# Designing an antibody against a HicA toxin

The target is a HicA family toxin from a type II toxin-antitoxin system of *Acinetobacter baumannii*. The site is a mostly helical surface with adjoining loops, mixing hydrophobic, polar and charged side chains. All structures and outcomes here come from computation, and none from experiment.

Target: MRQLSKNKVINKLANELIDQYGWTLRPKRNSPHNVIVDPNTHYSYPIPHSPSCWRAEKNWVAGIRKIMRGVRP

Starting antibody Fv: VH: EVKLVESGGGLVKPGGSLKLSCTASGITLSNYAMSWVRQIPEKRLEWVASISRSGKTYYPDSVKGRFTISRDNVRNILYLQMSSLRSEDTALYYCARLPNLDYWGQGTLVTVSS VL: DIVMTQAAFSNPVTLGTSASISCRSTKSISEDDLFNFIYWYLQKPGQSPQLLIYQISNRASGVPDRFSSSGSGTDFTLRISRVEAEDVGVYYCAQRYGSPFTFGGGTKLEIK

In silico complex, binder last:
Amino acid sequence: MRQLSKNKVINKLANELIDQYGWTLRPKRNSPHNVIVDPNTHYSYPIPHSPSCWRAEKNWVAGIRKIMRGVRP
Amino acid sequence: EVKLVESGGGLVKPGGSLKLSCTASGITLSNYAMSWVRQIPEKRLEWVASISRSGKTYYPDSVKGRFTISRDNVRNILYLQMSSLRSEDTALYYCARLPNLDYWGQGTLVTVSS
Amino acid sequence: DIVMTQAAFSNPVTLGTSASISCRSTKSISEDDLFNFIYWYLQKPGQSPQLLIYQISNRASGVPDRFSSSGSGTDFTLRISRVEAEDVGVYYCAQRYGSPFTFGGGTKLEIK
């Protein structure tokens, strides 16, 4: 499992999206964040590496859910 | 055009073994999670195995320990190794592409009968 | 374990009118479950299943807009407006919860 985030829930879900749900990873090289892309909607979403807000997990999941349902985040 | 073709079905006695193949063209199987789904004729569909892009495998309790999904990325072939077969395993076996089961083969019939 | 329930037959419909196919799940759709989705498939006579609706309400490529899905919680409906003869077949709902798919028993669309 890749280490994409220090948040364990975000890291597990991001890896599962890539591994089982066809999402593509655009690794950070010279950008602030790794980005994942939904193969169905083509919307992209950043993966926070070290989120400081204790609501970050819920907010990230909500954003992913919107993308998967075809709603722009 | 994506095409999935299953083969290797046949008649087998209870307790026997059989290996199914799914040959893919138009896609590279290693880029996708893949699955096997079976259908009792004119009835129920049942998921029986999945393999993730990284090679992790998943099974329902009904087949766990008896069925093994695998993939040959060089030949672009998905496999289902079945052992300890039971009469309730009689079905038409499809391979199908995840995440949405958007491509299916035509199926290969497995009959488990005394 | 998830159970998906469908009636074996739809109410017969006249060509050109609307049909509805219902599906009930023992596992509720919740905002807390990221990988919890409803799918619809059509199996025409002698064919493999084909995807109609993925991830609750999205139409698959090439599926006409007269097909739509709705529902929440445990109750889901596939609606077919202006039913055509080519729509004949068995309609399956399925729930994907993580890795497994659980399929309903299928509903045969009947034309008057």
């Amino acid at each position: 499992m890749r280490q994409l985030s220090k948040n364990k829930v975000i890291n597990k879900l991001a890896n599962e999206l890539i591994d089982q749900y066809g999402w593509t990873l655009r690794p950070k090289r010279n950008s602030p964040h790794n980005v994942i892309v939904d193969p169905n909607t083509h919307y992209s979403y950043p993966i926070p590496h070290s989120p400081s807000c204790w609501r970050a997990e819920k907010n990230w999941v909500a954003g992913i859910r919107k993308i998967m349902r075809g709603v722009r985040p | 055009e994506v095409k999935l073709v299953e083969s290797g079905g046949g008649l087998v006695k209870p307790g026997g073994s059989l290996k199914l193949s799914c040959t893919a063209s138009g896609i590279t199987l290693s880029n996708y999670a893949m699955s096997w789904v079976r259908q009792i004729p004119e009835k129920r569909l049942e998921w029986v195995a999945s393999i993730s892009r990284s090679g992790k495998t998943y099974y329902p309790d009904s087949v766990k320990g008896r069925f093994t999904i695998s993939r040959d990325n060089v030949r672009n072939i998905l496999y289902l190794q079945m052992s300890s077969l039971r009469s309730e395993d009689t079905a038409l076996y499809y391979c199908a592409r995840l995440p949405n089961l958007d491509y299916w083969g035509q199926g290969t019939l497995v009959t488990v009968s005394s | 374990d998830i159970v998906m329930t469908q009636a074996a037959f739809s109410n017969p419909v006249t060509l050109g009118t609307s049909a509805s196919i219902s599906c009930r799940s023992t596992k509720s759709i919740s905002e807390d479950d990221l990988f919890n989705f409803i799918y619809w498939y059509l199996q025409k006579p002698g064919q493999s299943p084909q995807l109609l609706i993925y991830q609750i309400s999205n139409r698959a490529s090439g599926v006409p807009d007269r097909f739509s899905s709705s529902g929440s919680g445990t109750d889901f409906t596939l609606r077919i407006s202006r039913v055509e003869a080519e729509d004949v077949g068995v309609y399956y709902c399925a729930q994907r919860y993580g890795s497994p798919f659980t399929f309903g028993g299928g509903t045969k669309l009947e034309i008057k």

Numbering runs sequentially along each chain. Antibody residues are labelled VH or VL, and unlabelled residues belong to the target. Each mutant is compared with the baseline, the best design so far.

## CDR-L1 and its surroundings

We begin with VL leucine 34 to glycine and VL tyrosine 54 to glutamate. The leucine, in CDR-L1, lies against Val61, Ile64, Arg65 and Met68, and the framework tyrosine against Asn40. Predicted binding is greatly reduced. No reliable pose emerges, perhaps because glycine leaves a hydrophobic patch uncovered.

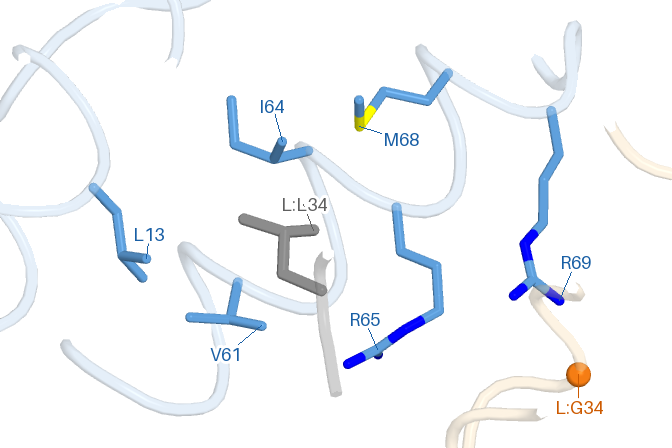
VL leucine 34 to glycine, overlaid on the earlier pose near Val61, Ile64, Arg65 and Met68, with the old side chain gray, the new orange and target residues blue. These views use one predicted model apiece and draw its polar contacts as dashes; the text goes by what most predictions agree on, which may be fewer bonds.

The same positions now take VL leucine 34 to phenylalanine and VL tyrosine 54 to arginine. This mutant ranks far worse, again without a dependable pose. Hydrophobicity alone may not suffice at VL 34, but both mutants also put a charge at VL 54.

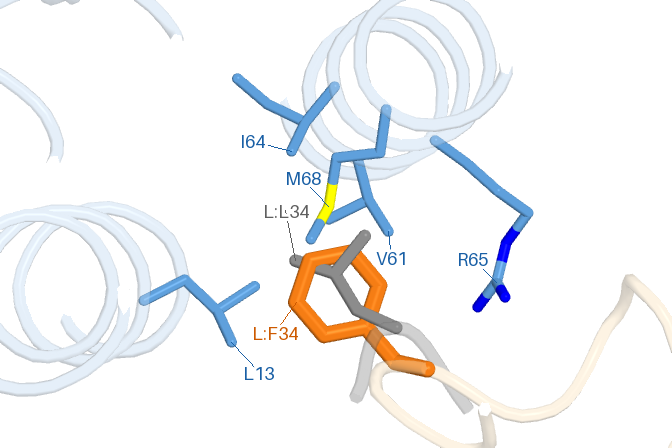
VL leucine 34 to phenylalanine beside Leu13, Val61, Ile64, Arg65 and Met68.

Next come VH leucine 29 to isoleucine, in CDR-H1, and VL proline 100 to serine, in CDR-L3. Neither original residue steadily touches the target. Predicted binding improves, and both substitutions enter the baseline. The new residues make no steady contact either, but VL Phe37 gains Tyr21, VL Ile56 gains Arg69, and VL Arg96 hydrogen-bonds to Gln20. The effect is presumably indirect, through loop shape.

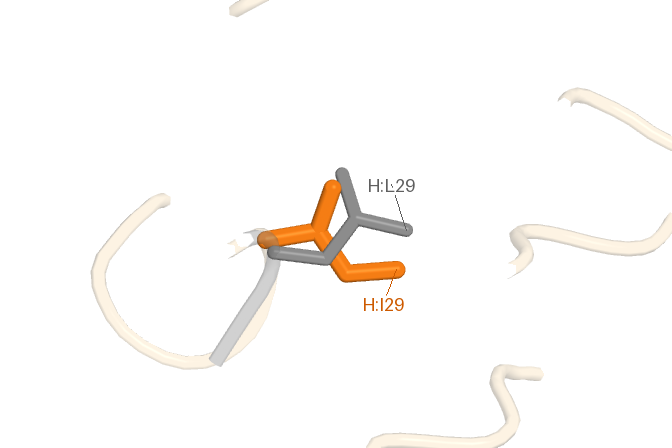
VH leucine 29 to isoleucine, with no target residue near enough to draw.

Back in CDR-L1, consider VL phenylalanine 35 to tyrosine with VL phenylalanine 37 to valine. Both rings touch Tyr21 and Met68, and the first also covers Leu13, Glu16 and Leu17. The mutant ranks worse. The tyrosine hydrogen-bonds to Glu16 but packs only on Tyr21, while the valine loses contact. One polar bond probably cannot repay so much nonpolar packing.

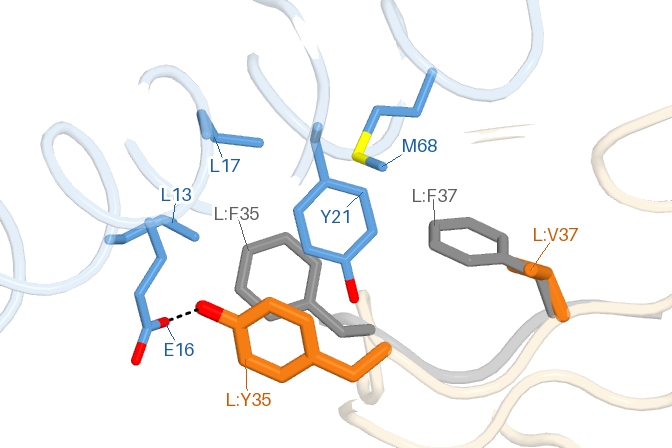
VL phenylalanine 35 to tyrosine and phenylalanine 37 to valine, with Leu13, Glu16, Leu17, Tyr21 and Met68.

## Around Asp19 and Arg65

VH serine 52 to lysine is paired with VL glutamine 55 to tryptophan. The serine, in CDR-H2, hydrogen-bonds to Asp19; the glutamine, in CDR-L2, grazes Tyr21, Asn40, Met68 and Arg69. Predicted binding falls sharply. The tryptophan reaches Met68 and the lysine rests on Gln20, but VH 52, Arg53 and Ser54 all lose hydrogen bonds to Asp19. The long lysine may disrupt this close-fitting loop.

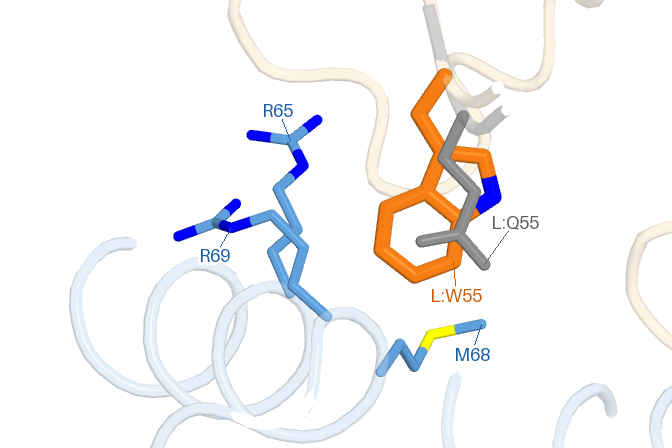
VL glutamine 55 to tryptophan near Arg65, Met68 and Arg69, with the old binder overlaid on the new pose.

In CDR-L1, take VL isoleucine 29 to valine and VL serine 30 to aspartate. The isoleucine just reaches Arg69, and the serine has no steady partner. The mutant ranks better and becomes the baseline. Both new residues only brush Arg65, but neighboring VL Glu31 now forms a salt bridge with it and packs on Arg69. Extra negative charge plausibly suits these arginines, though the valine may also contribute.

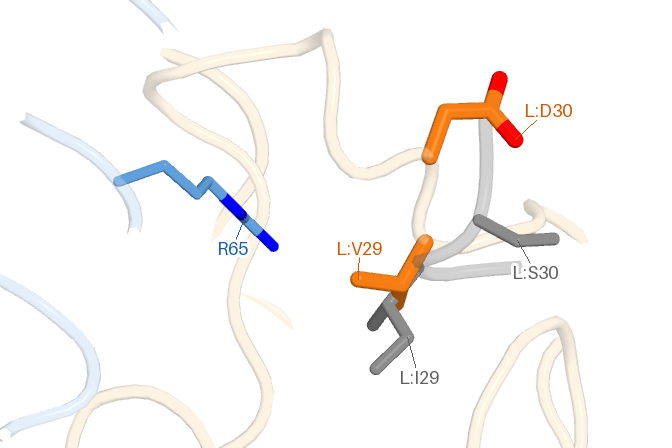
VL isoleucine 29 to valine and serine 30 to aspartate near Arg65.

VH arginine 53 to lysine comes with VL glycine 98 to tyrosine. The arginine hydrogen-bonds to the Ile18 backbone and holds Asp19, while the glycine, in CDR-L3, skims Tyr21. Predicted binding is essentially unchanged, so the baseline stays. The lysine loses Ile18 but keeps the Asp19 bonds, which use the antibody's backbone and so probably tolerate the swap. The tyrosine adds no firm contact.

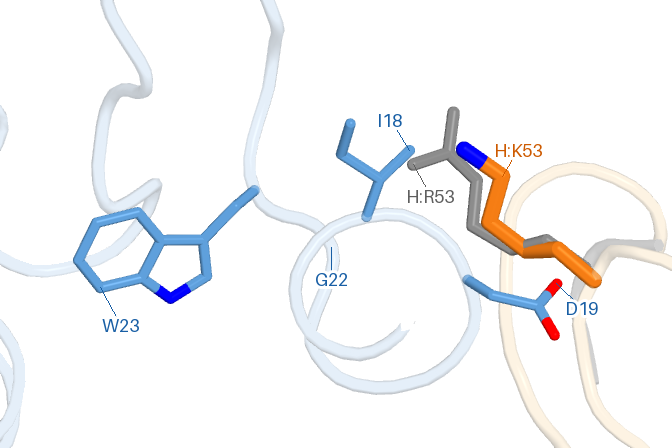
VH arginine 53 to lysine beside Ile18, Asp19, Gly22 and Trp23.

Now try VL tyrosine 54 to tryptophan, against Asn40, and VL glycine 98 to phenylalanine, at the edge of Tyr21. This pair ranks worse. The tryptophan adds Thr41 and Gly70, and the phenylalanine's backbone hydrogen-bonds to Tyr21, but VL Glu31 loses its Arg65 salt bridge. The added bulk may shift the antibody.

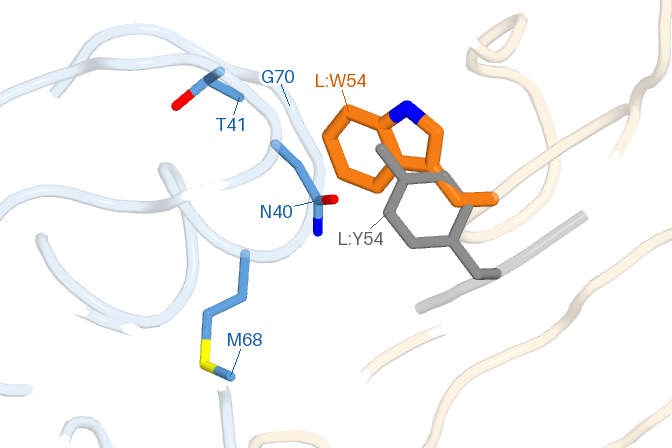
VL tyrosine 54 to tryptophan with Asn40, Thr41, Met68 and Gly70.

VH serine 52 to lysine returns, this time with VL isoleucine 56 to phenylalanine. The original residues contact Asp19 and Arg69, respectively. The result is a large drop in predicted binding. The lysine forms a salt bridge with Glu16 but lacks the serine's hydrogen bond, VH Tyr58 releases Gln20, and the phenylalanine hardly reaches Arg69. A new charge pair apparently cannot offset these losses.

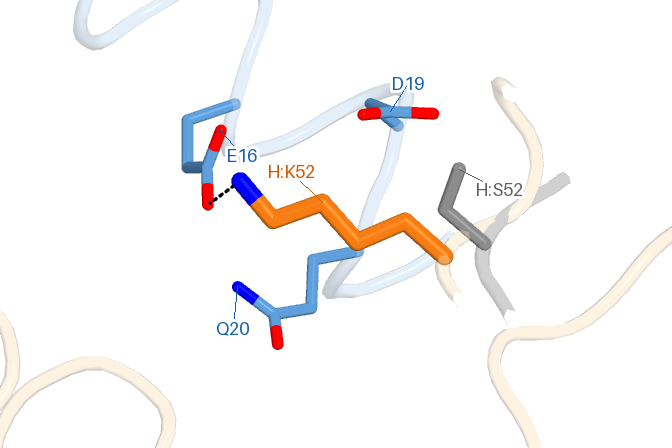
VH serine 52 to lysine among Glu16, Asp19 and Gln20.

## The CDR3 loops and Tyr21

VH proline 99 to alanine accompanies VL tyrosine 39 to valine. The proline, in CDR-H3, packs against Tyr21, which the CDR-L1 tyrosine lightly touches. The mutant ranks far worse. The alanine meets Pro39 instead, the valine has no steady contact, and VH Arg53 approaches the like-charged Arg2. Shrinking both residues likely lets the target slip.

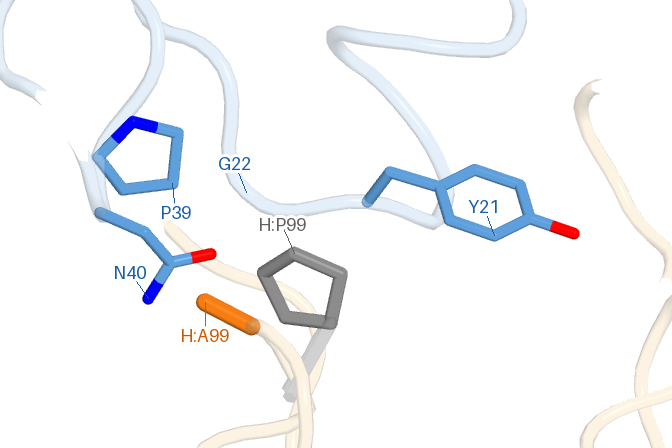
VH proline 99 to alanine near Tyr21, Gly22, Pro39 and Asn40, with the old binder overlaid on the new pose.

Another mutant combines VH proline 99 to threonine, again facing Tyr21, with VL serine 99 to asparagine, where the CDR-L3 serine hydrogen-bonds to Gln20. Predicted binding is reduced. The asparagine keeps that bond, but the threonine only grazes Gln20, Tyr21 and Gly22. Proline's rigid ring seems the better support for Tyr21.

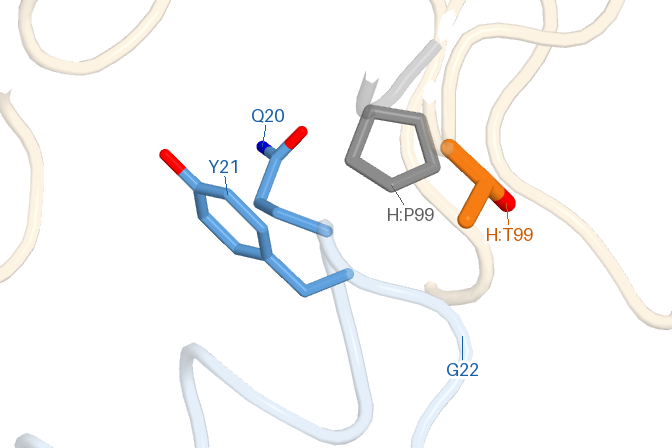
VH proline 99 to threonine beside Gln20, Tyr21 and Gly22.

## The rim and the flanking loops

VH asparagine 100 to serine joins VL valine 29 to aspartate. The old residues make glancing contacts with Asn40 and Arg65, respectively. The ranking holds about level, and neither is kept. The serine has no steady contact, the aspartate still only brushes Arg65, and VL Glu31 loses its salt bridge to Arg69. More acid here brings no evident gain.

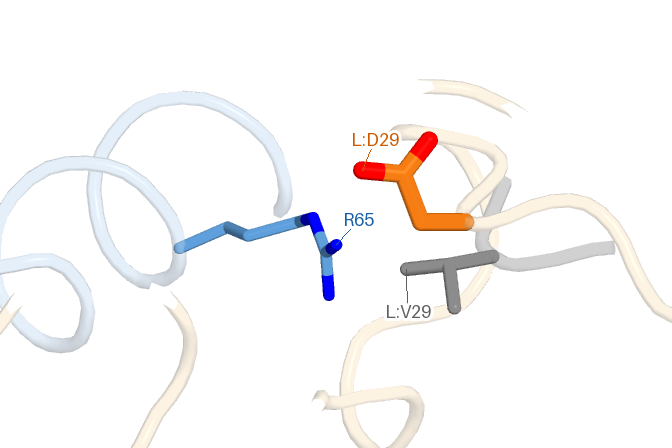
VL valine 29 to aspartate near Arg65.

Consider VL glutamate 31 to isoleucine with VL leucine 34 to glycine. The glutamate pairs with Arg65 and Arg69, and the leucine now touches Leu13, Val61, Ile64, Arg65 and Met68. The mutant ranks worse. The isoleucine finds no partner and the glycine keeps only faint contacts. VL Phe35 picks up Ile64 and Met68, which may partly compensate for the lost charge pairs and packing.

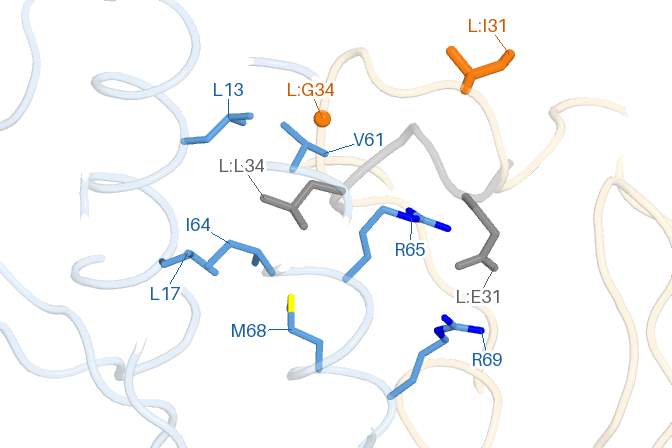
VL leucine 34 to glycine and glutamate 31 to isoleucine, with Leu13, Val61, Ile64, Arg65, Met68 and Arg69.

VL aspartate 32 to alanine is tested with VL serine 99 to glutamine. The aspartate skims Val61, and the serine bonds to Gln20. Predicted binding shows no real change, leaving the baseline in place. The new residues preserve both contacts, suggesting tolerant positions, although VL Arg96 loses its bond to Gln20.

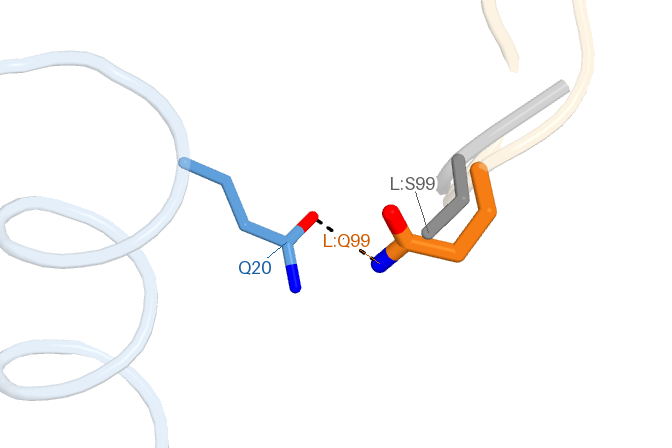
VL serine 99 to glutamine beside Gln20.

VH serine 52 to histidine, at Asp19, is combined with VL isoleucine 56 to glutamate, at Arg69. Predicted binding declines. The glutamate gains a salt bridge with Arg65, but the histidine lies on Gln20, and CDR-H2 loses several hydrogen bonds to Asp19. Every larger residue tried at VH 52 loses the serine's bond, which suggests limited room, though none is tested alone.

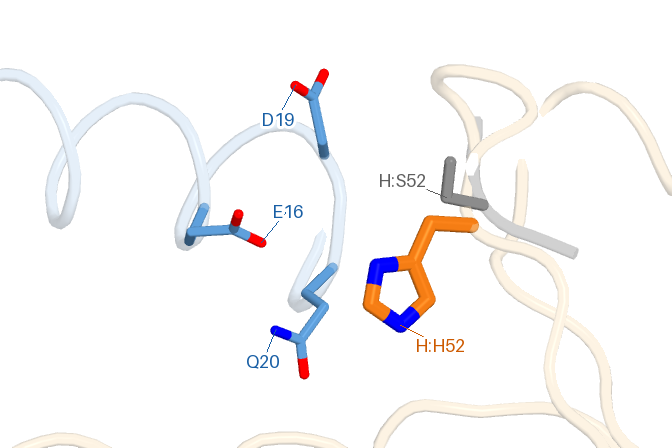
VH serine 52 to histidine with Glu16, Asp19 and Gln20.

## The whole interface

The best design carries VH leucine 29 to isoleucine, VL proline 100 to serine, VL isoleucine 29 to valine and VL serine 30 to aspartate. It ranks far better than the start, with a confidently predicted interface.

Final design: VH: EVKLVESGGGLVKPGGSLKLSCTASGITISNYAMSWVRQIPEKRLEWVASISRSGKTYYPDSVKGRFTISRDNVRNILYLQMSSLRSEDTALYYCARLPNLDYWGQGTLVTVSS VL: DIVMTQAAFSNPVTLGTSASISCRSTKSVDEDDLFNFIYWYLQKPGQSPQLLIYQISNRASGVPDRFSSSGSGTDFTLRISRVEAEDVGVYYCAQRYGSSFTFGGGTKLEIK

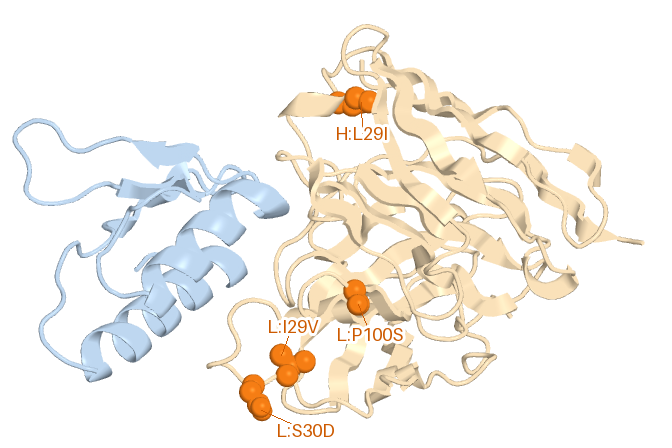
The final complex, with the target pale blue, the antibody pale orange and the substituted side chains as orange spheres.

Because substitutions come in pairs, the preferences at single positions are inferences. The predictions favor a small hydrogen-bonding serine at VH 52, with VH Arg53 and Ser54 also holding Asp19. They favor polar partners for Gln20 at VH Tyr58, VL Arg96 and VL 99, and VH Pro99 against Tyr21. The hydrophobic helical surface is best covered by VL Leu34, Phe35 and Phe37, with acidic VL Glu31 facing Arg65 and Arg69, and VL Tyr54 resting on Asn40.

The predictions disfavor bulk at VH 52, replacing VH Pro99, shrinking the hydrophobic residues of CDR-L1, and trading established contacts for an isolated salt bridge. The gains come from residues that hardly touch the target and appear to help their neighbors fit.